# Reading the interface of a minibinder against a DUF7793 protein

The starting design was a 71-residue minibinder that laid two helices against a largely helical face of its target, a bacterial DUF7793 domain-containing protein. All structures and binding effects described here were computed, and none was measured.

Target sequence: MDEENVIKTPGGNKVWCKDGIIHYLISAPVDESEAVQLRDEGWKFVDAGEAHLVSIDIQQSTQFSSAARRIWVEFFKHPKIFRAAIFGGNVFVRTLASFVIAASSRRNMKFFATEKEALKWLHVSVDQNIST

Starting binder: MEIKDMTYKQLMKEYQKAVDRKGKILDEIRALKAEKKPDEAEIARLEKKAADIEQYEFDLEDQMVYQLKQQ

Modelled complex:
């Protein structure tokens, strides 16, 4: 039985929700309209209370427009997104992602070399962040 | 100096200053929103200022990306 629904955007990128994490696989160019679709699908999961953590795979990413960067910044302003981990990418793509991180003005966004490191960091306090 | 005339090093320096300046404004907004009687007019003024800085950040980013592509 398939336990997650993978949403394929028109541009060929993927988004899905699993175990409280919104996963993005960015393997195709992200222009403005594609960024809007990715944002809206991710926000649906957050608004439904299904996820508050974000994992973004940019290993295959080669470009995203300045308009797309602005939409990603808008995405991360959602108050119910608690942490985001970004992993992979060449030096140029990582530079673009670092601008998104800086412009989001959030301390809870980090780069990792690998998916394993990213998911480990996202899971560190997923179930235990609330002090009683 | 206009953004198009800046070197990459000057752009990055301006960018970091803008990010830091916006961060301070966002902290001030947070403090105001936590008050029992939030000053809504001051919050709106500061939100506009933060939005203007954010646009400046994007303008600096666009020039930095342009210069990186020229290498």
């Amino acid at each position: 039985m398939d336990e997650e629904n993978v949403i394929k955007t028109p541009g060929g990128n993927k988004v899905w929700c699993k175990d409280g994490i919104i996963h993005y696989l960015i393997s195709a160019p992200v222009d403005e309209s594609e960024a809007v679709q990715l944002r809206d699908e991710g926000w649906k999961f957050v608004d439904a209370g299904e996820a508050h953590l974000v994992s973004i795979d940019i290993q295959q990413s080669t470009q995203f427009s300045s308009a797309a960067r602005r939409i990603w910044v808008e995405f991360f302003k959602h108050p119910k997104i608690f942490r985001a981990a970004i992993f992979g990418g060449n030096v140029f793509v990582r530079t673009l992602a670092s601008f998104v991180i800086a412009a989001s003005s959030r301390r809870n966004m980090k780069f990792f070399a690998t998916e394993k490191e990213a998911l480990k960091w996202l899971h560190v306090s997923v179930d235990q962040n609330i002090s009683t | 100096m206009e953004i198009k005339d800046m070197t990459y090093k000057q752009l990055m320096k301006e960018y970091q200053k803008a990010v830091d300046r916006k961060g301070k404004i966002l902290d001030e907004i947070r403090a105001l929103k936590a008050e029992k009687k939030p000053d809504e007019a001051e919050i709106a003024r500061l939100e506009k200022k933060a939005a203007d800085i954010e646009q400046y950040e994007f303008d600096l980013e666009d020039q930095m990306v342009y210069q990186l592509k020229q290498q």

On the binder's first helix, Tyr15 and Lys22 hydrogen-bonded to the target's backbone, while Val19 rested on target Ala102. On the second, Glu54, Glu61 and Asp62 paired with positive target side chains, and Phe58 lay against target Arg70 and Val73. Further along, binder Met64, Val65 and Lys69 covered an aromatic patch formed by target Phe92 and Phe99.

Each round modified the best design so far, and substitutions were carried forward only when they improved the prediction.

## 1. Position 62

The binder received proline in place of Asp62, which had formed salt bridges with target Arg69 and Arg70. This was predicted to be very harmful, and no reliable binding arrangement emerged. Proline removed the charge and, lacking a backbone NH, probably disturbed the helix too.

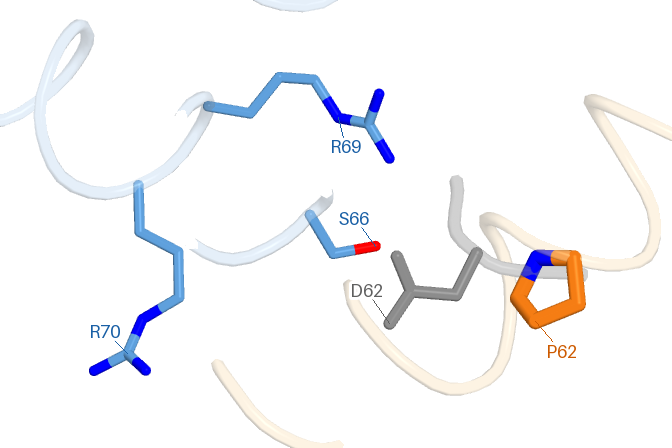
Proline in place of binder Asp62 near target Ser66, Arg69 and Arg70, with the old side chain gray, the new one orange and target residues blue. Here and below, any dashes link polar atoms that lie close in one sampled model; the discussion ignores those that don't recur across predictions.

## 2. Positions 15 and 62

Asparagine in place of Tyr15 was combined with arginine in place of Asp62. The tyrosine had touched target Phe99 and Ala102 and bonded to the Phe99 backbone, while the aspartate had paired with target Arg69 and Arg70.

The variant came out far behind in the prediction and could not be placed with confidence. Losing the ring or bringing positive charges together could each have been responsible.

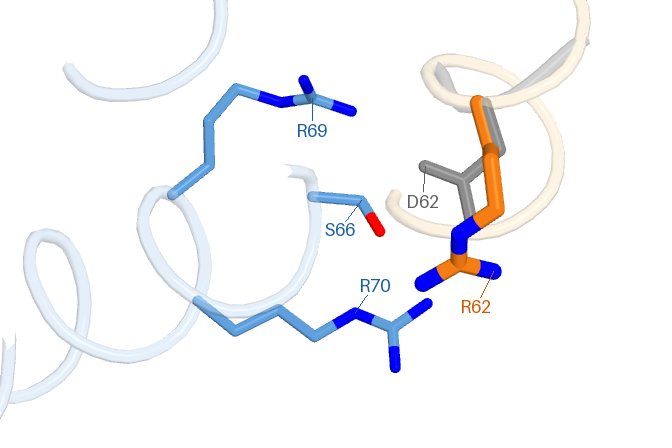
Arginine in place of binder Asp62, overlaid on the earlier design's pose, near target Ser66, Arg69 and Arg70.

## 3. Position 58

Methionine was tried in place of Phe58, whose ring lay against target Arg70 and Val73. The substitution was expected to reduce affinity sharply. The binder's position became uncertain, suggesting that a flexible hydrophobic chain could not stand in for a broad, flat ring.

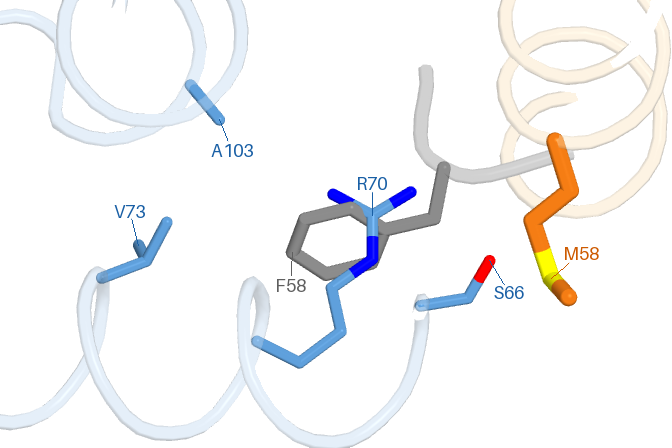
Methionine in place of binder Phe58, with target Ser66, Arg70, Val73 and Ala103.

## 4. Position 69

This round put asparagine in place of binder Lys69, which had leaned on target Phe92. It was predicted to be harmful. Asparagine only grazed the ring, probably because it lacked lysine's long hydrocarbon stem.

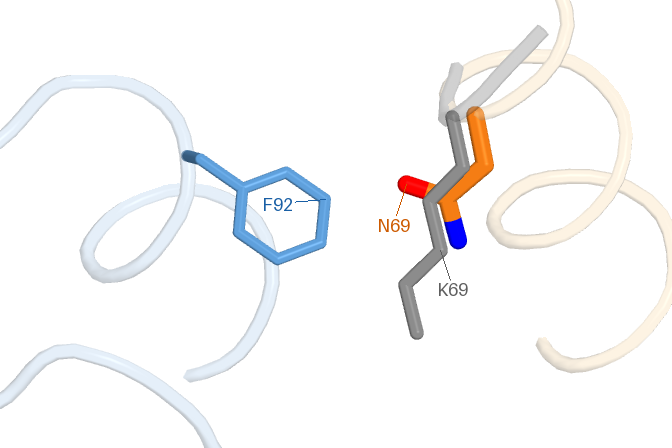
Asparagine in place of binder Lys69, beside target Phe92.

## 5. Position 58

Aspartate went in place of Phe58, the binder's contact with target Arg70 and Val73. The prediction put it far behind, with no dependable complex. Although an arginine was nearby, a negative charge apparently could not make up for the lost aromatic surface.

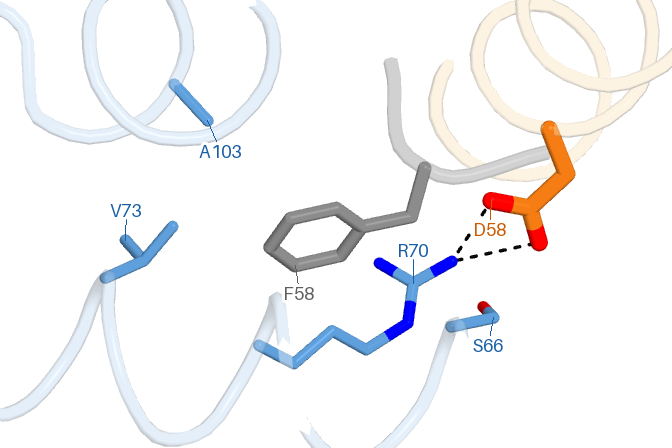
Aspartate in place of binder Phe58, with target Ser66, Arg70, Val73 and Ala103.

## 6. Position 22

The binder took histidine in place of Lys22, which had hydrogen-bonded to the backbone of target Ala103. A large reduction in affinity was expected, and the binding geometry was left unresolved. Histidine may have been too short and rigid to reach that backbone.

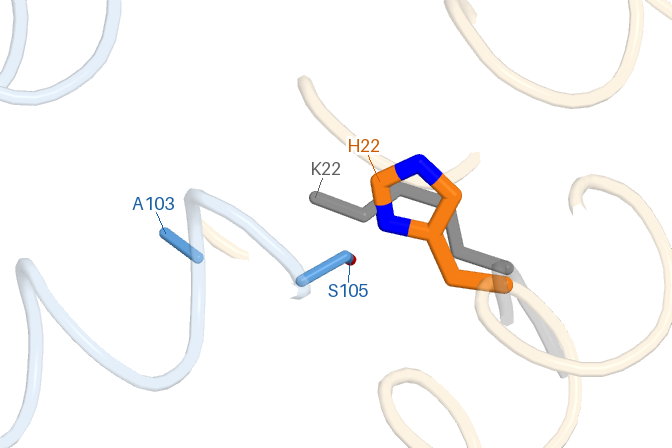
Histidine in place of binder Lys22, near target Ala103 and Ser105.

## 7. Position 55

Glutamate was introduced in place of Gln55, which had only brushed target Arg70. This was expected to enhance affinity, and it was carried forward.

Glu55 formed a salt bridge with target Arg70, while binder Asp62 gave up its own bridge to that residue. Providing the arginine with an acidic partner of its own plausibly worked better than sharing one.

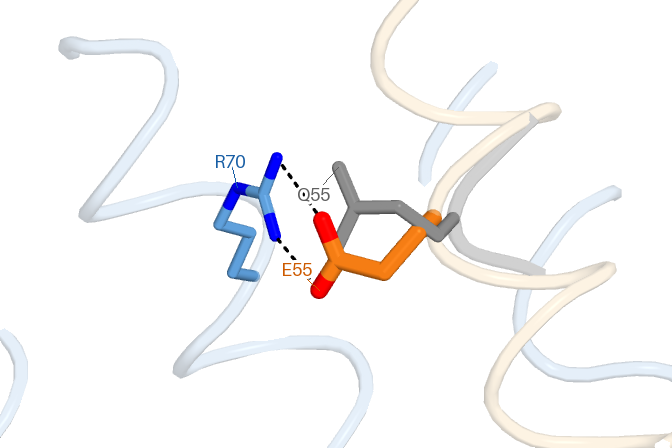
Glutamate in place of binder Gln55, beside target Arg70.

## 8. Positions 23 and 68

Methionine went in place of both Gly23, which had no lasting target contact, and Leu68, which lightly touched target Thr95. The pair came out ahead in the prediction, and both joined the best design so far.

Met23 lay against target Ser105 and Arg107, and Met68 against target Phe92 and Thr95, while binder Val65 and Lys69 lost their packing with Phe92. Target Arg107 also gained a salt bridge to binder Asp27 and sat near the like charge of binder Arg30. Added packing at both ends of the interface probably helped, though neither methionine could be credited alone.

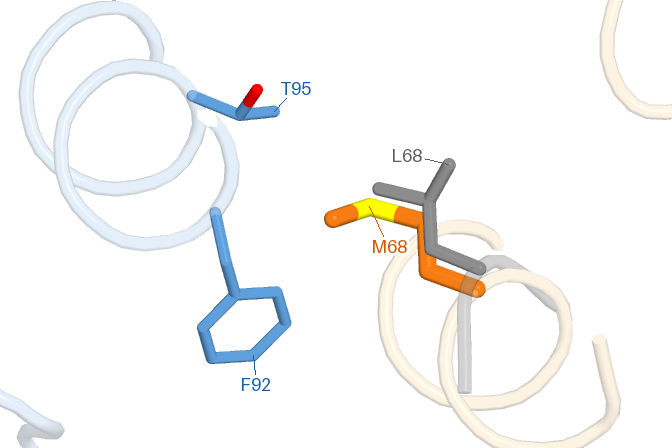
Methionine in place of binder Leu68, with target Phe92 and Thr95.

## 9. Position 33

Arginine was tried in place of Lys33, which made no persistent contact with the target. The change was predicted to be harmless but offered no gain, so it was dropped. Arginine also stayed clear of the target, which likely explained the indifference.

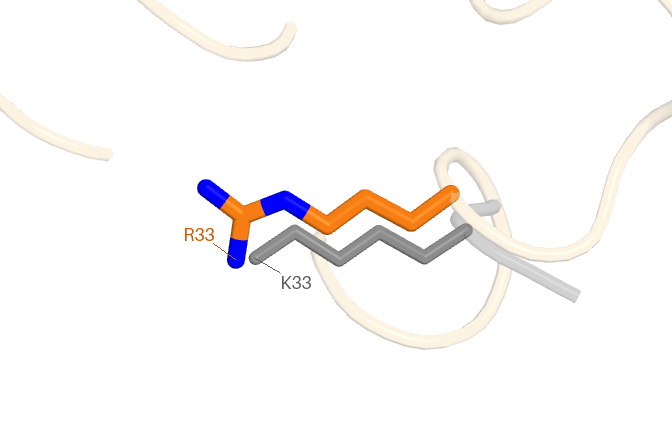
Arginine in place of binder Lys33, with no target residue close enough to show.

## 10. Positions 8 and 61

Phenylalanine in place of Tyr8 accompanied aspartate in place of Glu61. The tyrosine had skimmed target Thr95 and Phe99, and the glutamate had bridged to target Arg69 while resting on Phe99.

Together they were predicted to be very harmful. Phe8 made no stable contact, whereas Asp61 kept both interactions. These modest contact changes did not explain so large a loss, and the blame could not be divided.

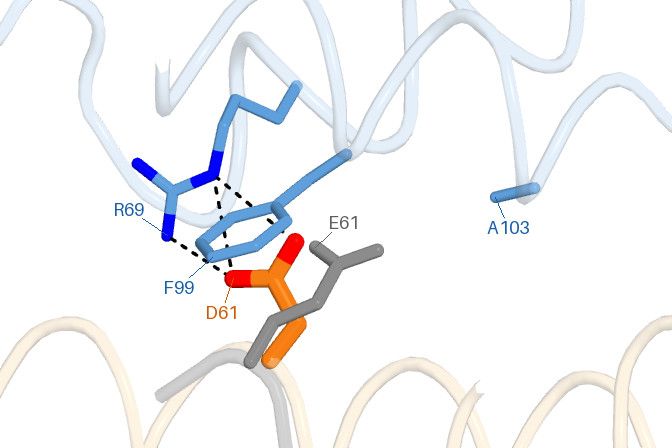
Aspartate in place of binder Glu61, with target Arg69, Phe99 and Ala103.

## 11. Position 54

The next substitution was glutamine in place of Glu54, the salt-bridge partner of target Lys77. It came out behind in the prediction. Gln54 made only glancing contact with target Val73, Lys77 and Ala103. Binder Val65 regained target Phe92, but the lost charge pair apparently mattered more.

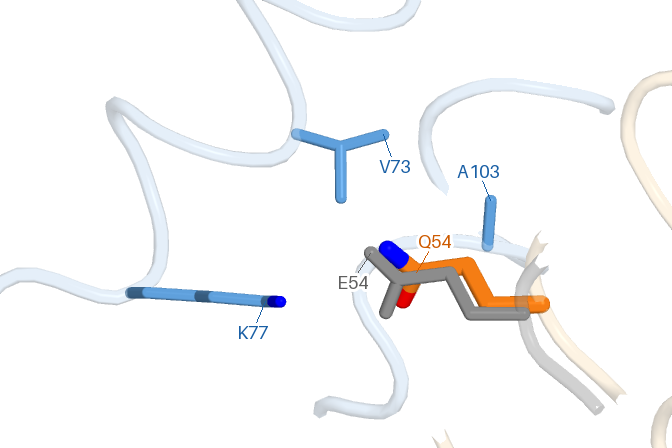
Glutamine in place of binder Glu54, with target Val73, Lys77 and Ala103.

## 12. Position 15

Phenylalanine stood in place of Tyr15, which had contacted target Phe99 and Ala102 and hydrogen-bonded to the Phe99 backbone. This was expected to reduce affinity. The ring kept its packing but the hydrogen bond disappeared, pointing to a useful role for the hydroxyl.

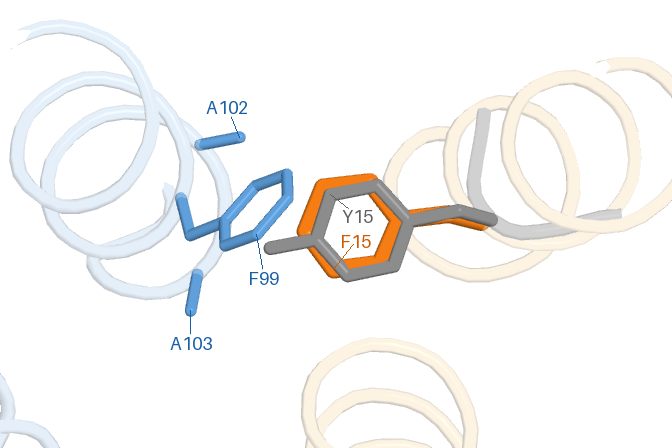
Phenylalanine in place of binder Tyr15, with target Phe99, Ala102 and Ala103.

## 13. Position 61

Leucine was put in place of Glu61, which paired with target Arg69 and lay on target Phe99. The design fell far behind in the prediction.

Leu61 touched both residues but made no polar bond. Binder Val65 and Lys69 picked up target Arg69 and Phe92, respectively, and binder Tyr15 lost target Ala102. A purely hydrophobic side chain probably left nearby polar groups unsatisfied.

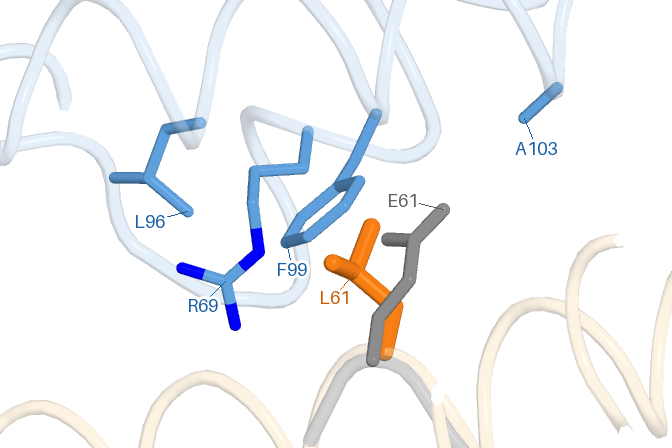
Leucine in place of binder Glu61, with target Arg69, Leu96, Phe99 and Ala103.

## 14. Positions 30 and 49

This round combined glutamate in place of Arg30, which sat near target Arg107, with isoleucine in place of Lys49, which had no regular target partner. Predicted affinity was essentially unchanged, and neither was kept. Neither new residue engaged the target, so the like-charge encounter had perhaps cost little.

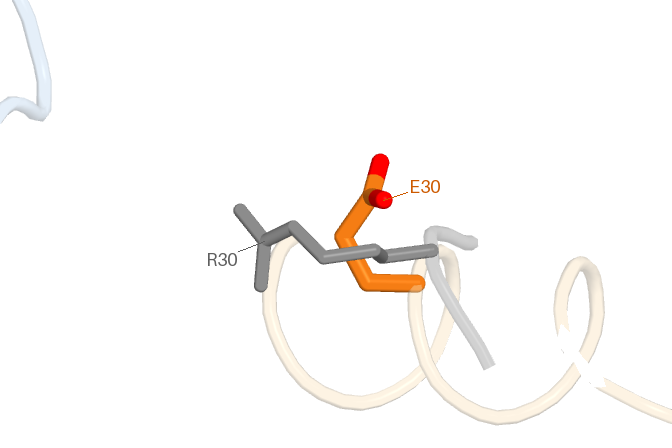
Glutamate in place of binder Arg30, with no target residue near enough to draw.

## 15. Position 8

The binder received leucine in place of Tyr8, a light contact with target Thr95 and Phe99. This was expected to reduce affinity greatly. Leu8 had no sustained target contact, but losing so faint a touch hardly explained the result. Tyrosine may have supported the binder's own fold.

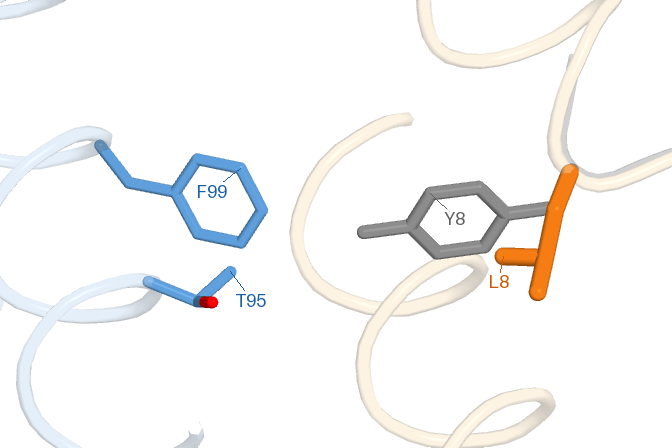
Leucine in place of binder Tyr8, near target Thr95 and Phe99.

## 16. Position 61

Glutamine was tried in place of Glu61, the partner of target Arg69 and neighbour of target Phe99. The substitution was predicted to be helpful and was retained.

Gln61 hydrogen-bonded to Arg69 and to the Phe99 backbone while still lying against Phe99, which binder Met12 now reached as well. An amide can both donate and accept hydrogen bonds, which probably suited this site better than a carboxylate or leucine's hydrocarbon.

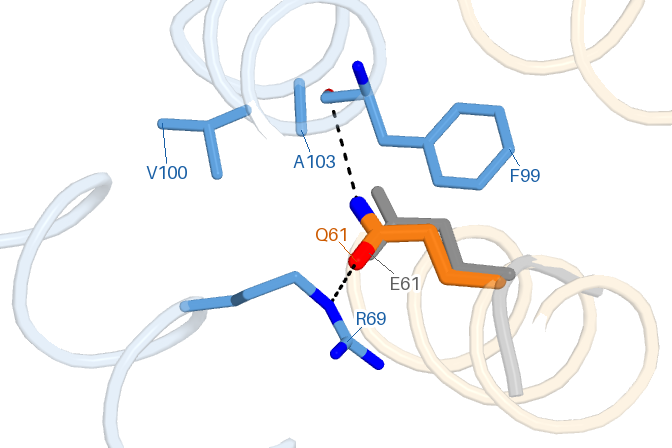
Glutamine in place of binder Glu61, with target Arg69, Phe99, Val100 and Ala103.

## 17. Position 35

Alanine went in place of Glu35, a binder loop residue with no consistent target contact. It came out level in the prediction and was not kept. Alanine likewise found no partner, suggesting that this side chain mattered little to the interface.

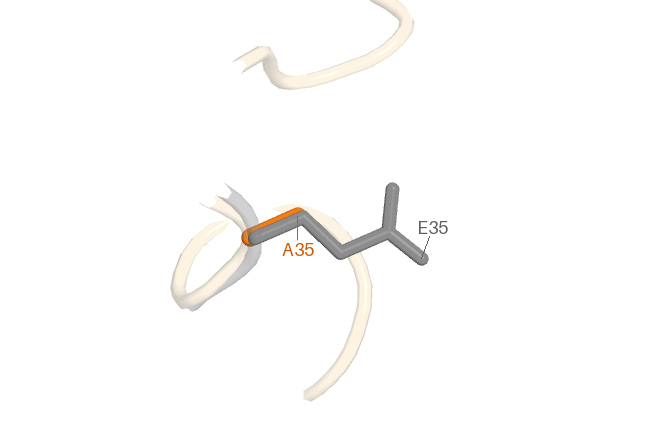
Alanine in place of binder Glu35, with no target residue within drawing range.

## 18. Positions 58 and 68

Aspartate in place of Phe58 was paired with asparagine in place of Met68. The ring had covered target Arg70 and Val73, and the methionine target Phe92 and Thr95.

The combination was predicted to be very harmful and gave no trustworthy complex. Asp58 had already been very damaging alone, so the effect of Asn68 remained unknown.

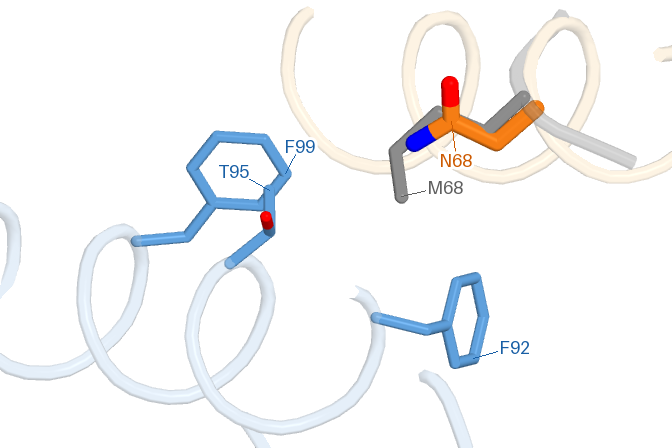
Asparagine in place of binder Met68, overlaid on the earlier design's pose, near target Phe92, Thr95 and Phe99.

## The resulting design

The best design overall came from round 16. It carried methionine in place of Gly23 and Leu68, glutamate in place of Gln55, and glutamine in place of Glu61. It came out far ahead of the start in the prediction, with a confidently modelled interface.

Final binder: MEIKDMTYKQLMKEYQKAVDRKMKILDEIRALKAEKKPDEAEIARLEKKAADIEEYEFDLQDQMVYQMKQQ

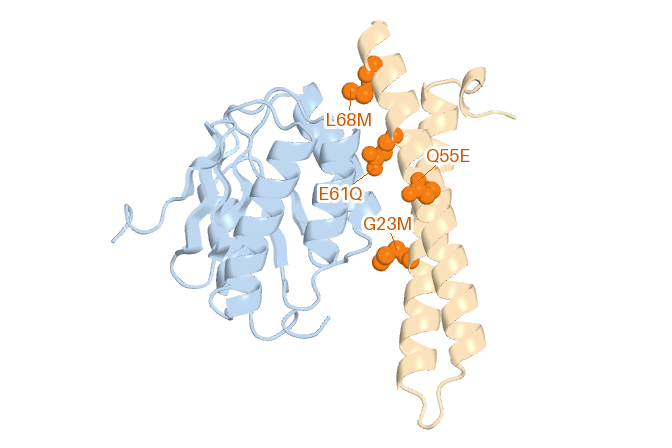
The whole final complex, with the target pale blue, the binder pale orange and side chains that differ from the start as orange spheres.

## What the predictions favored

Around target Phe99 and Ala103, the predictions favored packing combined with hydrogen bonds to the backbone. On the binder, that meant tyrosine at 15, lysine at 22 and glutamine at 61, surrounded by hydrophobic Met12, Val19, Met64 and Val65.

Along the target's basic stretch, they favored an aromatic ring at binder position 58 and acids at 54, 55 and 62, facing target Lys77, Arg70 and Arg69, respectively. At the ends of the interface, methionines at binder positions 23 and 68 were favored as a pair.

The changes to avoid in the binder were replacing the ring at 58, putting proline at 62 or leucine at 61, neutralizing 54, removing the hydroxyl at 15, and trading the lysines at 22 or 69 for the shorter residues tried. Binder Tyr8 also appeared worth preserving, despite its slight contact with the target.